# Side-chain changes in a minibinder against a sulfur carrier protein

The target is the bacterial molybdopterin synthase sulfur carrier subunit.

Target sequence: MKINLIFYAVLQETISEDPLLLEVKKDCTAEQVLELLAEKFPQAAPILKSTRLANEDEYVGKQTLLIEGAEYCLIPPVSGG

Starting minibinder sequence: DPERMAAIRVVLRFKKRMRDPEIFRLFHRNAVRIVKAPNPGAAAGPRAEFLRIGRERGFSDEELEEFLRAQAVLQ

Predicted complex (target, then binder):
């Protein structure tokens, strides 16, 4: 199944400024997507450990199944000073 | 974190209204470059493209500023 990812903050530098269409297995969880991204982009792996997916309504739980064709923002922890 | 959630909602609503993923990609890329620019001169090119695309797609200047504010919140 395919999902659309939008990256923010340091993830724009370590993965992509542009949205990414990612193909994942059927019944894929948010945690599994984060793991897949860490494998594809090792430079982002430390940041991805603290990154959350969000939809229009809320942050997505780690074990929540993602929806085919849905769009998710990847929100790393606040980069304070 | 209601401010970040409000910003995410703005971004995804704009993506939905634009419909075309290639157009949104260019629009979003220019917005990111505006908010991350080290000075106004570095933002000038991206700002011109951002405004051109946004106005062509029927967004008001006020709506376009809303998108830039959302991008700044999410950085």
């Amino acid at each position: 199944m395919k999902i659309n990812l939008i990256f923010y903050a340091v993830l724009q530098e370590t993965i992509s400024e542009d949205p990414l269409l990612l193909e994942v297995k059927k019944d894929c969880t948010a945690e599994q997507v984060l793991e897949l991204l860490a494998e594809k982009f090792p430079q982002a792996a430390p940041i991805l450990k603290s990154t959350r997916l969000a939809n229009e309504d809320e942050y997505v739980g780690k074990q929540t199944l993602l929806i085919e064709g849905a769009e998710y923002c990847l929100i790393p922890p606040v980069s304070g000073g | 974190d209601p401010e970040r959630m409000a910003a995410i909602r703005v971004v995804l609503r704009f993506k939905k209204r634009m419909r075309d993923p290639e157009i949104f990609r260019l629009f979003h890329r220019n917005a990111v470059r505006i908010v991350k620019a080290p000075n106004p001169g570095a933002a000038a090119g991206p700002r011109a493209e951002f405004l051109r695309i946004g106005r062509e797609r029927g967004f008001s200047d006020e709506e376009l500023e809303e998108f830039l504010r959302a991008q700044a919140v999410l950085q």

All structures and outcomes here are computed: they describe the quality of a predicted interface, and no experiment supports them.

## 1. Arg25His

Q: Arg25, on the binder's second helix, lies against the target's Asp18 and Pro19. How does Arg25His compare with its parent, the best design so far?

A: It scores below the parent, so arginine stays. The variant cannot be placed reliably on the target, which leaves the reason uncertain. Histidine may be too short to reach this loop.

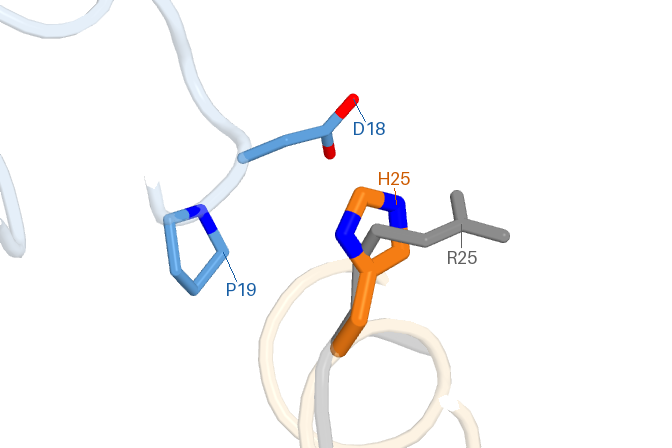
Arg25His, with the old side chain in gray, the new one in orange, and target residues Asp18 and Pro19 in blue. Throughout, dashed lines are the polar contacts of just the one model drawn; some don't hold up in repeat predictions, and the text doesn't count them.

## 2. Lys16Ser

Q: Lys16, on the binder's first helix, forms a salt bridge with target Glu56. What does Lys16Ser do?

A: The variant scores about level with the parent and is not kept. Serine makes no lasting contact with the target, suggesting that the bridge contributes little.

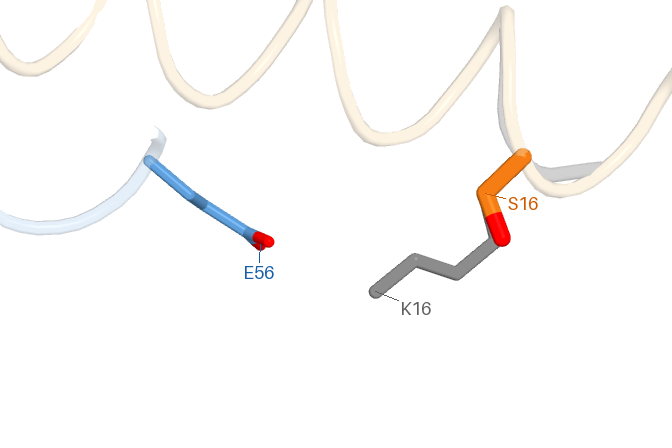
Lys16Ser beside target Glu56.

## 3. Arg29Gln

Q: On helix 2, binder Arg29 pairs its charge with target Asp18. What happens with Arg29Gln, which is polar but neutral?

A: There is little difference, and the parent stands. Glutamine only grazes Asp18, so a full salt bridge seems dispensable in this design.

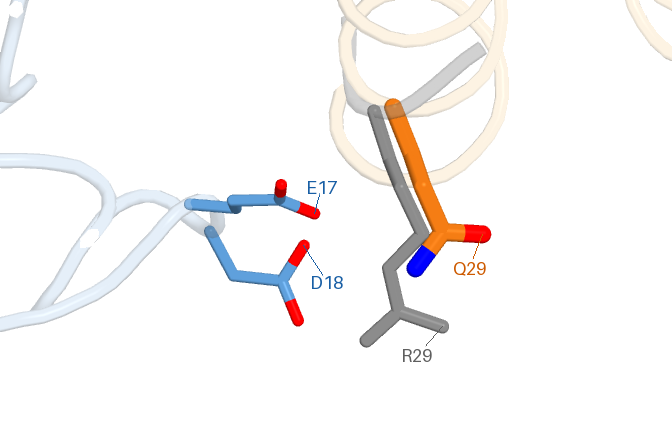
Arg29Gln with target Glu17 and Asp18.

## 4. Leu12His

Q: Binder Leu12, in helix 1, rests against the target's Asn55, Glu56 and Cys73. How does Leu12His fare?

A: It scores below the parent and is dropped. No dependable arrangement of the complex emerges. A flat, polar ring may fit poorly where leucine offers a nonpolar surface.

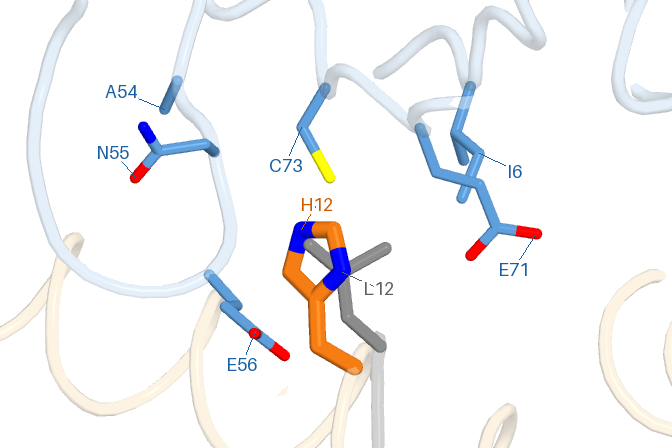
Leu12His among target Asn55, Glu56 and Cys73.

## 5. Leu12Pro

Q: Take the same leucine, against target Asn55, Glu56 and Cys73. What about Leu12Pro?

A: This variant falls far below the parent, and leucine remains. Its contacts cannot be read with confidence. Proline lacks the backbone NH that a helix uses for hydrogen bonding, so it probably distorts helix 1 as well as removing leucine's packing.

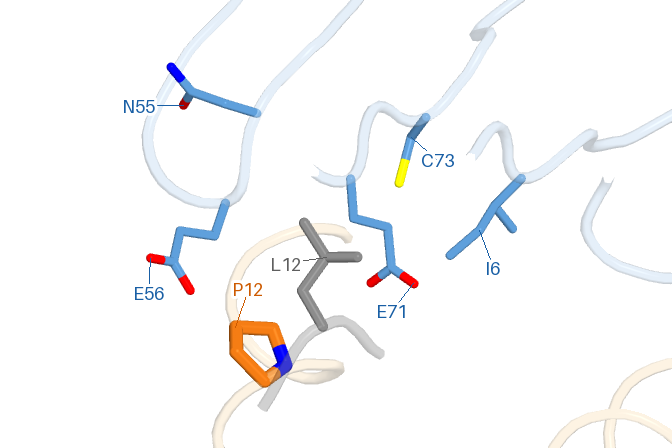
Leu12Pro facing target Asn55, Glu56 and Cys73.

## 6. Leu74Ile

Q: In the binder's fourth helix, Leu74 leans on target Tyr8. Leu74Ile keeps the same atoms and moves the branch point. Where does it land?

A: Below the parent, so it is set aside. The modelled placement is too uncertain to show why. Branching next to the backbone may alter how the side chain meets the tyrosine ring.

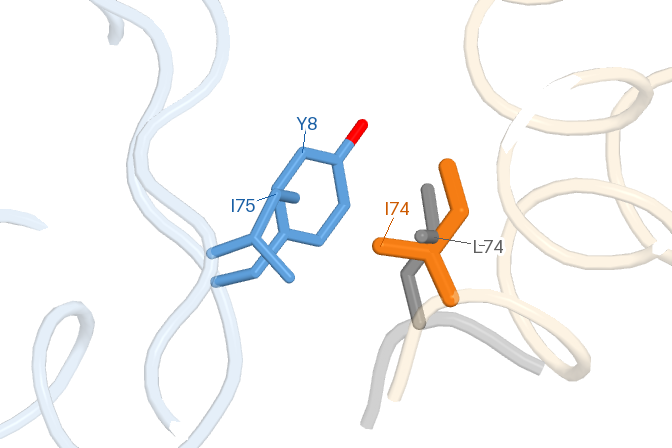
Leu74Ile near target Tyr8 and Ile75.

## 7. Met5Arg

Q: Binder Met5, in helix 1, lies along the target loop at Asp57, Glu58 and Tyr59. What comes of Met5Arg?

A: The two designs score about the same, and methionine is retained. Arginine finds no stable partner despite the nearby acids, while binder Ile8 gains contact with target Tyr59. That gain may offset the loss, or methionine's packing may matter little.

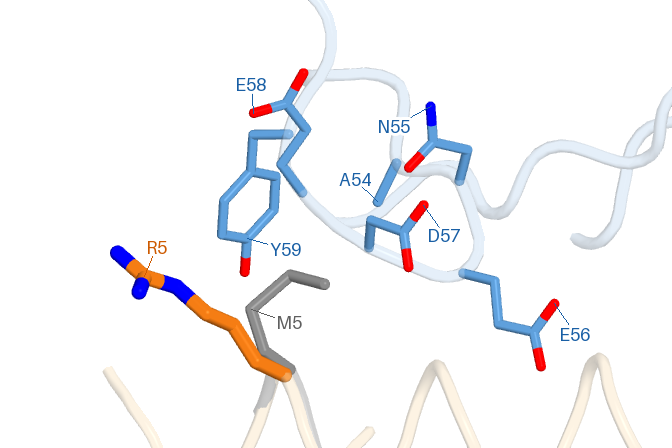
Met5Arg alongside target Asp57, Glu58 and Tyr59.

## 8. Val32Thr

Q: Val32, on binder helix 2, touches target Gln12. Val32Thr exchanges a methyl group for a hydroxyl. What is the effect?

A: The variant scores far above the parent and becomes the new parent. Threonine only brushes target Gln12 and Glu17, and binder Val11 loses contact with target Tyr8, so the contacts do not explain the gain. Plausibly, a hydroxyl suits these polar neighbours better than a methyl does.

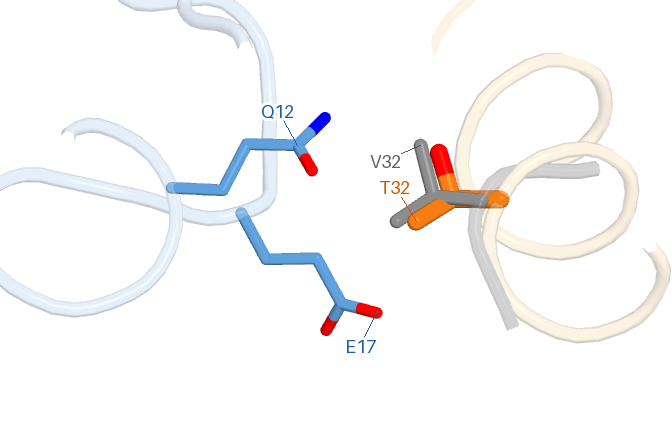
Val32Thr with target Gln12 and Glu17.

## 9. Lys15His

Q: Binder Lys15, in helix 1, lies across target Ile6 and Glu71 and forms a salt bridge with the latter. How does Lys15His compare?

A: It comes out roughly even and is not adopted. Histidine loses the bridge but touches target Asn4, Ile6 and Glu71. Binder Val11, Leu12 and Phe24 also pick up target Tyr8, Glu71 and Ile6, respectively, so added packing may compensate for the missing charge.

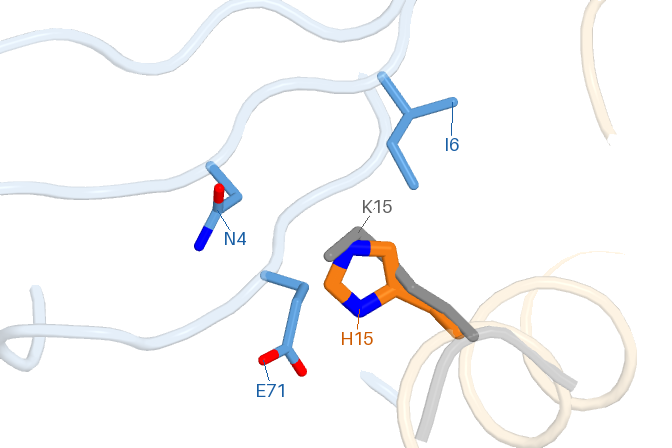
Lys15His against target Asn4, Ile6 and Glu71.

## 10. Leu12Arg

Q: Binder Leu12 still meets target Asn55, Glu56 and Cys73. What follows when Leu12Arg places a positive charge there?

A: The design scores far below the parent and is discarded. It has no trustworthy position on the target. Although acidic residues are close, the histidine, proline and arginine results together suggest a site that favors a nonpolar side chain on an intact helix.

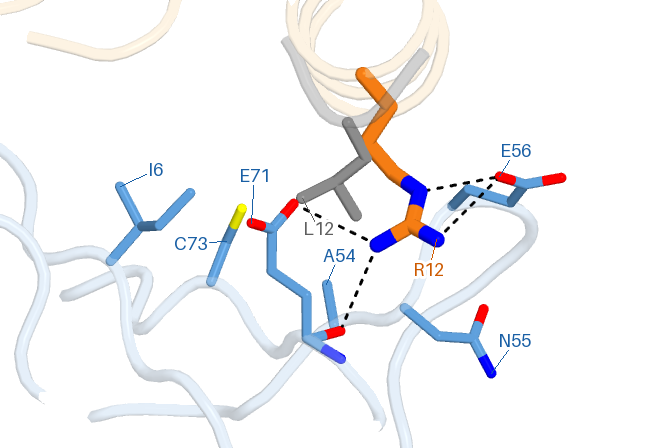
Leu12Arg amid target Asn55, Glu56, Glu71 and Cys73.

## 11. His28Asp

Q: His28, in binder helix 2, contacts the target's strand residues Ile6 and Tyr8 and hydrogen-bonds to Tyr8. Where does His28Asp score?

A: Far below the parent, which keeps its histidine. The prediction does not settle on a bound structure. Aspartate probably cannot reproduce the ring's packing, and its charge may be unwelcome near target Glu17.

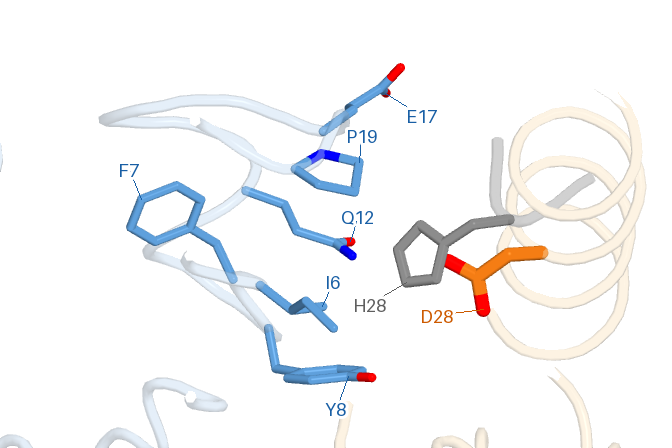
His28Asp near target Ile6, Tyr8 and Glu17.

## 12. Ile8Leu

Q: Binder Ile8, in helix 1, sits on a hydrophobic patch formed by the target's strand residues Ala54, Cys73 and Ile75. What does Ile8Leu do?

A: It puts the design far below the parent and is not carried forward. No reliable contacts can be assigned. Since both residues are nonpolar and equal in size, shape is the likely cause: leucine branches farther from the backbone.

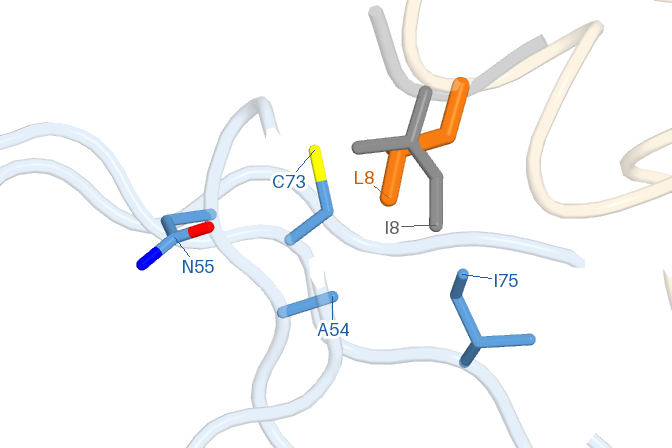
Ile8Leu over target Ala54, Cys73 and Ile75.

## 13. Arg29Val

Q: In the current parent, binder Arg29 forms salt bridges with target Glu17 and Asp18. How does Arg29Val fare?

A: The variant scores below the parent, so arginine stays. Valine still touches both acids but cannot pair with them. Glutamine is tolerated in the earlier parent, so the cost may come from losing polarity, or from valine's weaker helix preference, more than from losing charge.

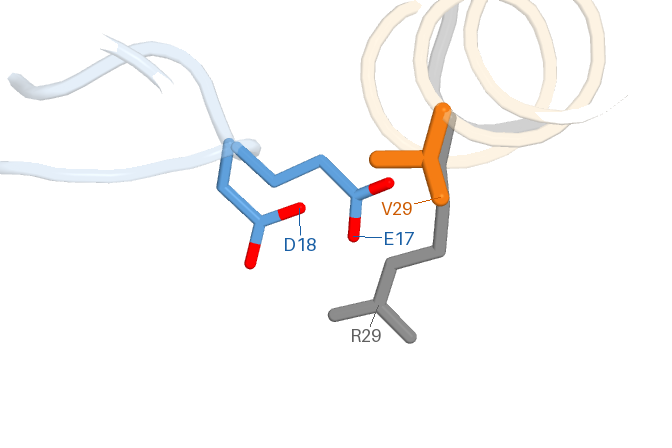
Arg29Val beside target Glu17 and Asp18.

## 14. His28Arg

Q: Return to binder His28, with its ring against target Ile6 and Tyr8 and its hydrogen bond to Tyr8. What about His28Arg?

A: It scores below the parent and is left behind. Arginine keeps touching Ile6 and Tyr8, but trades the bond to Tyr8 for bonds to the target backbone at Phe7 and Glu17. As with aspartate, histidine's compact ring and particular hydrogen bond seem hard to replace.

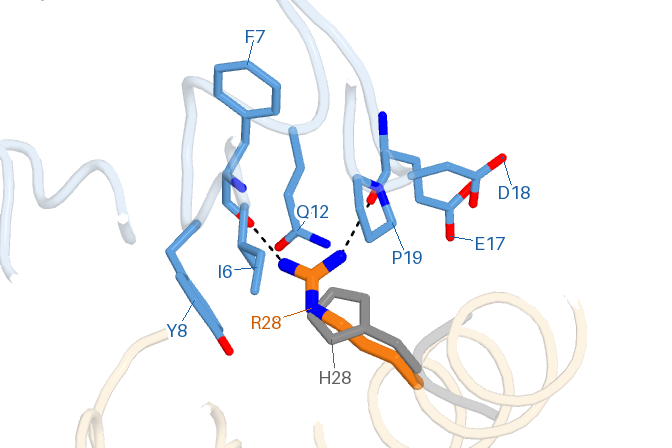
His28Arg with target Ile6, Phe7, Tyr8 and Glu17.

## 15. Gln75Tyr

Q: Gln75, in the loop that ends the binder, hydrogen-bonds to target Gln12. What is the result of Gln75Tyr?

A: The variant lands far below the parent, and glutamine is retained. Tyrosine rests on target Ala9 without bonding to Gln12, and binder Lys36 loses its salt bridge to target Glu13. The new packing apparently cannot repay these polar losses.

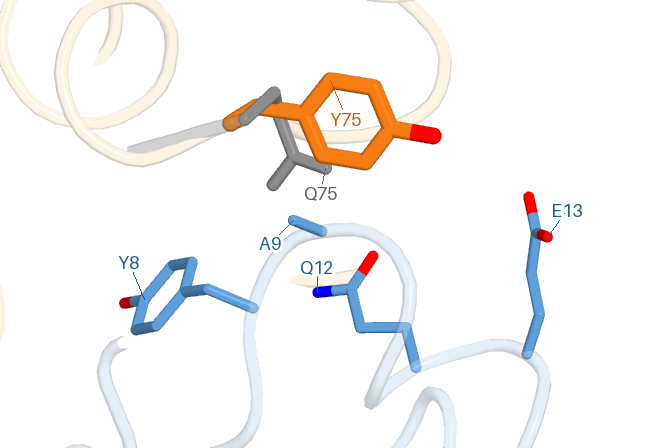
Gln75Tyr near target Ala9, Gln12 and Glu13.

## 16. Ile8Val

Q: Binder Ile8 covers target Ala54, Cys73 and Ile75. Ile8Val shortens it by one carbon. How does that compare?

A: It scores above the parent and takes its place, carrying Val32Thr along. Valine reaches the same target residues, and binder Val11 regains contact with target Tyr8. Given the leucine result, this looks like a tight site that prefers branching near the backbone, where less bulk may let the helix sit more comfortably.

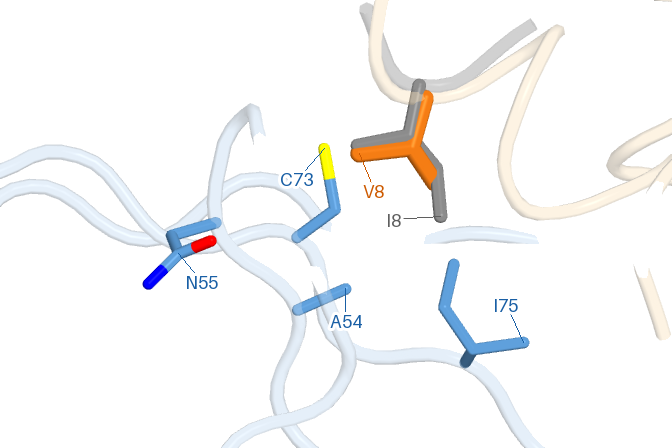
Ile8Val over target Ala54, Cys73 and Ile75.

## 17. Lys15Arg

Q: Binder Lys15 touches target Ile6 and Glu71 and pairs with the glutamate's charge. What does Lys15Arg bring?

A: It scores on a par with the parent, so lysine stays. Arginine keeps the Glu71 bridge but leaves Ile6. Binder Gln71 gains packing against target Tyr8 as binder His28 loses it, and a hydrogen bond that this parent makes from Thr32 to target Gln12 disappears. These shifts seem to have little net effect.

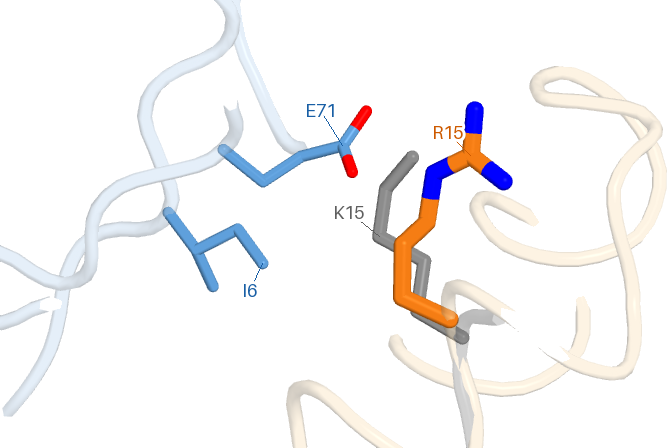
Lys15Arg beside target Ile6 and Glu71.

## 18. Leu74His

Q: Binder Leu74 lies against the ring of target Tyr8. What happens when Leu74His puts another ring there?

A: The variant scores far below the parent and is not kept. Histidine still touches Tyr8, and its backbone hydrogen-bonds to that of target Ala9. However, binder His28 loses its packing against Tyr8, and binder Arg13 loses a salt bridge to target Glu56. Together with the isoleucine result, this suggests that leucine's shape helps seat the wider interface.

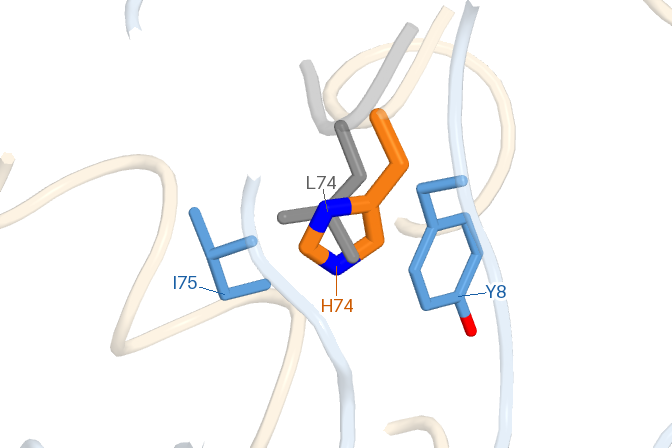
Leu74His near target Tyr8 and Ile75.

## What this target wants from a binder

The best design carries Val32Thr and Ile8Val. It scores far above the start, and its interface is predicted with confidence.

Final sequence: DPERMAAVRVVLRFKKRMRDPEIFRLFHRNATRIVKAPNPGAAAGPRAEFLRIGRERGFSDEELEEFLRAQAVLQ

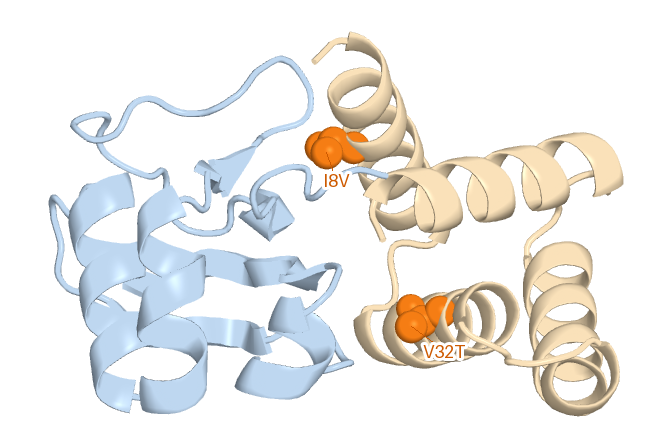
The final complex, with the target in pale blue, the binder in pale orange, and the side chains from Ile8Val and Val32Thr as orange spheres.

The predictions favor closely fitted side chains against the target's strands. On the binder, that means a small, branched valine at position 8 over target Ala54, Cys73 and Ile75, and leucine at 12 beside Cys73. Target Tyr8 is best met by leucine at binder position 74 and a hydrogen-bonding histidine at 28.

Around this core, the predictions favor polar residues. Binder Thr32, the source of the largest gain, and Gln75 both hydrogen-bond to target Gln12 in the final model. Binder Arg25 and Arg29 pair with target Asp18, although glutamine is tolerated at 29 in the starting design. Binder positions 5, 15 and 16 accept the replacements tried, so not every salt bridge appears essential.

The changes to avoid, by these predictions, are proline or polar side chains at binder position 12, aspartate or arginine at 28, histidine at 25 or 74, valine at 29, and tyrosine at 75. Even exchanging leucine and isoleucine scores below the parent at 8 and 74, where the target appears to select for shape as well as hydrophobicity.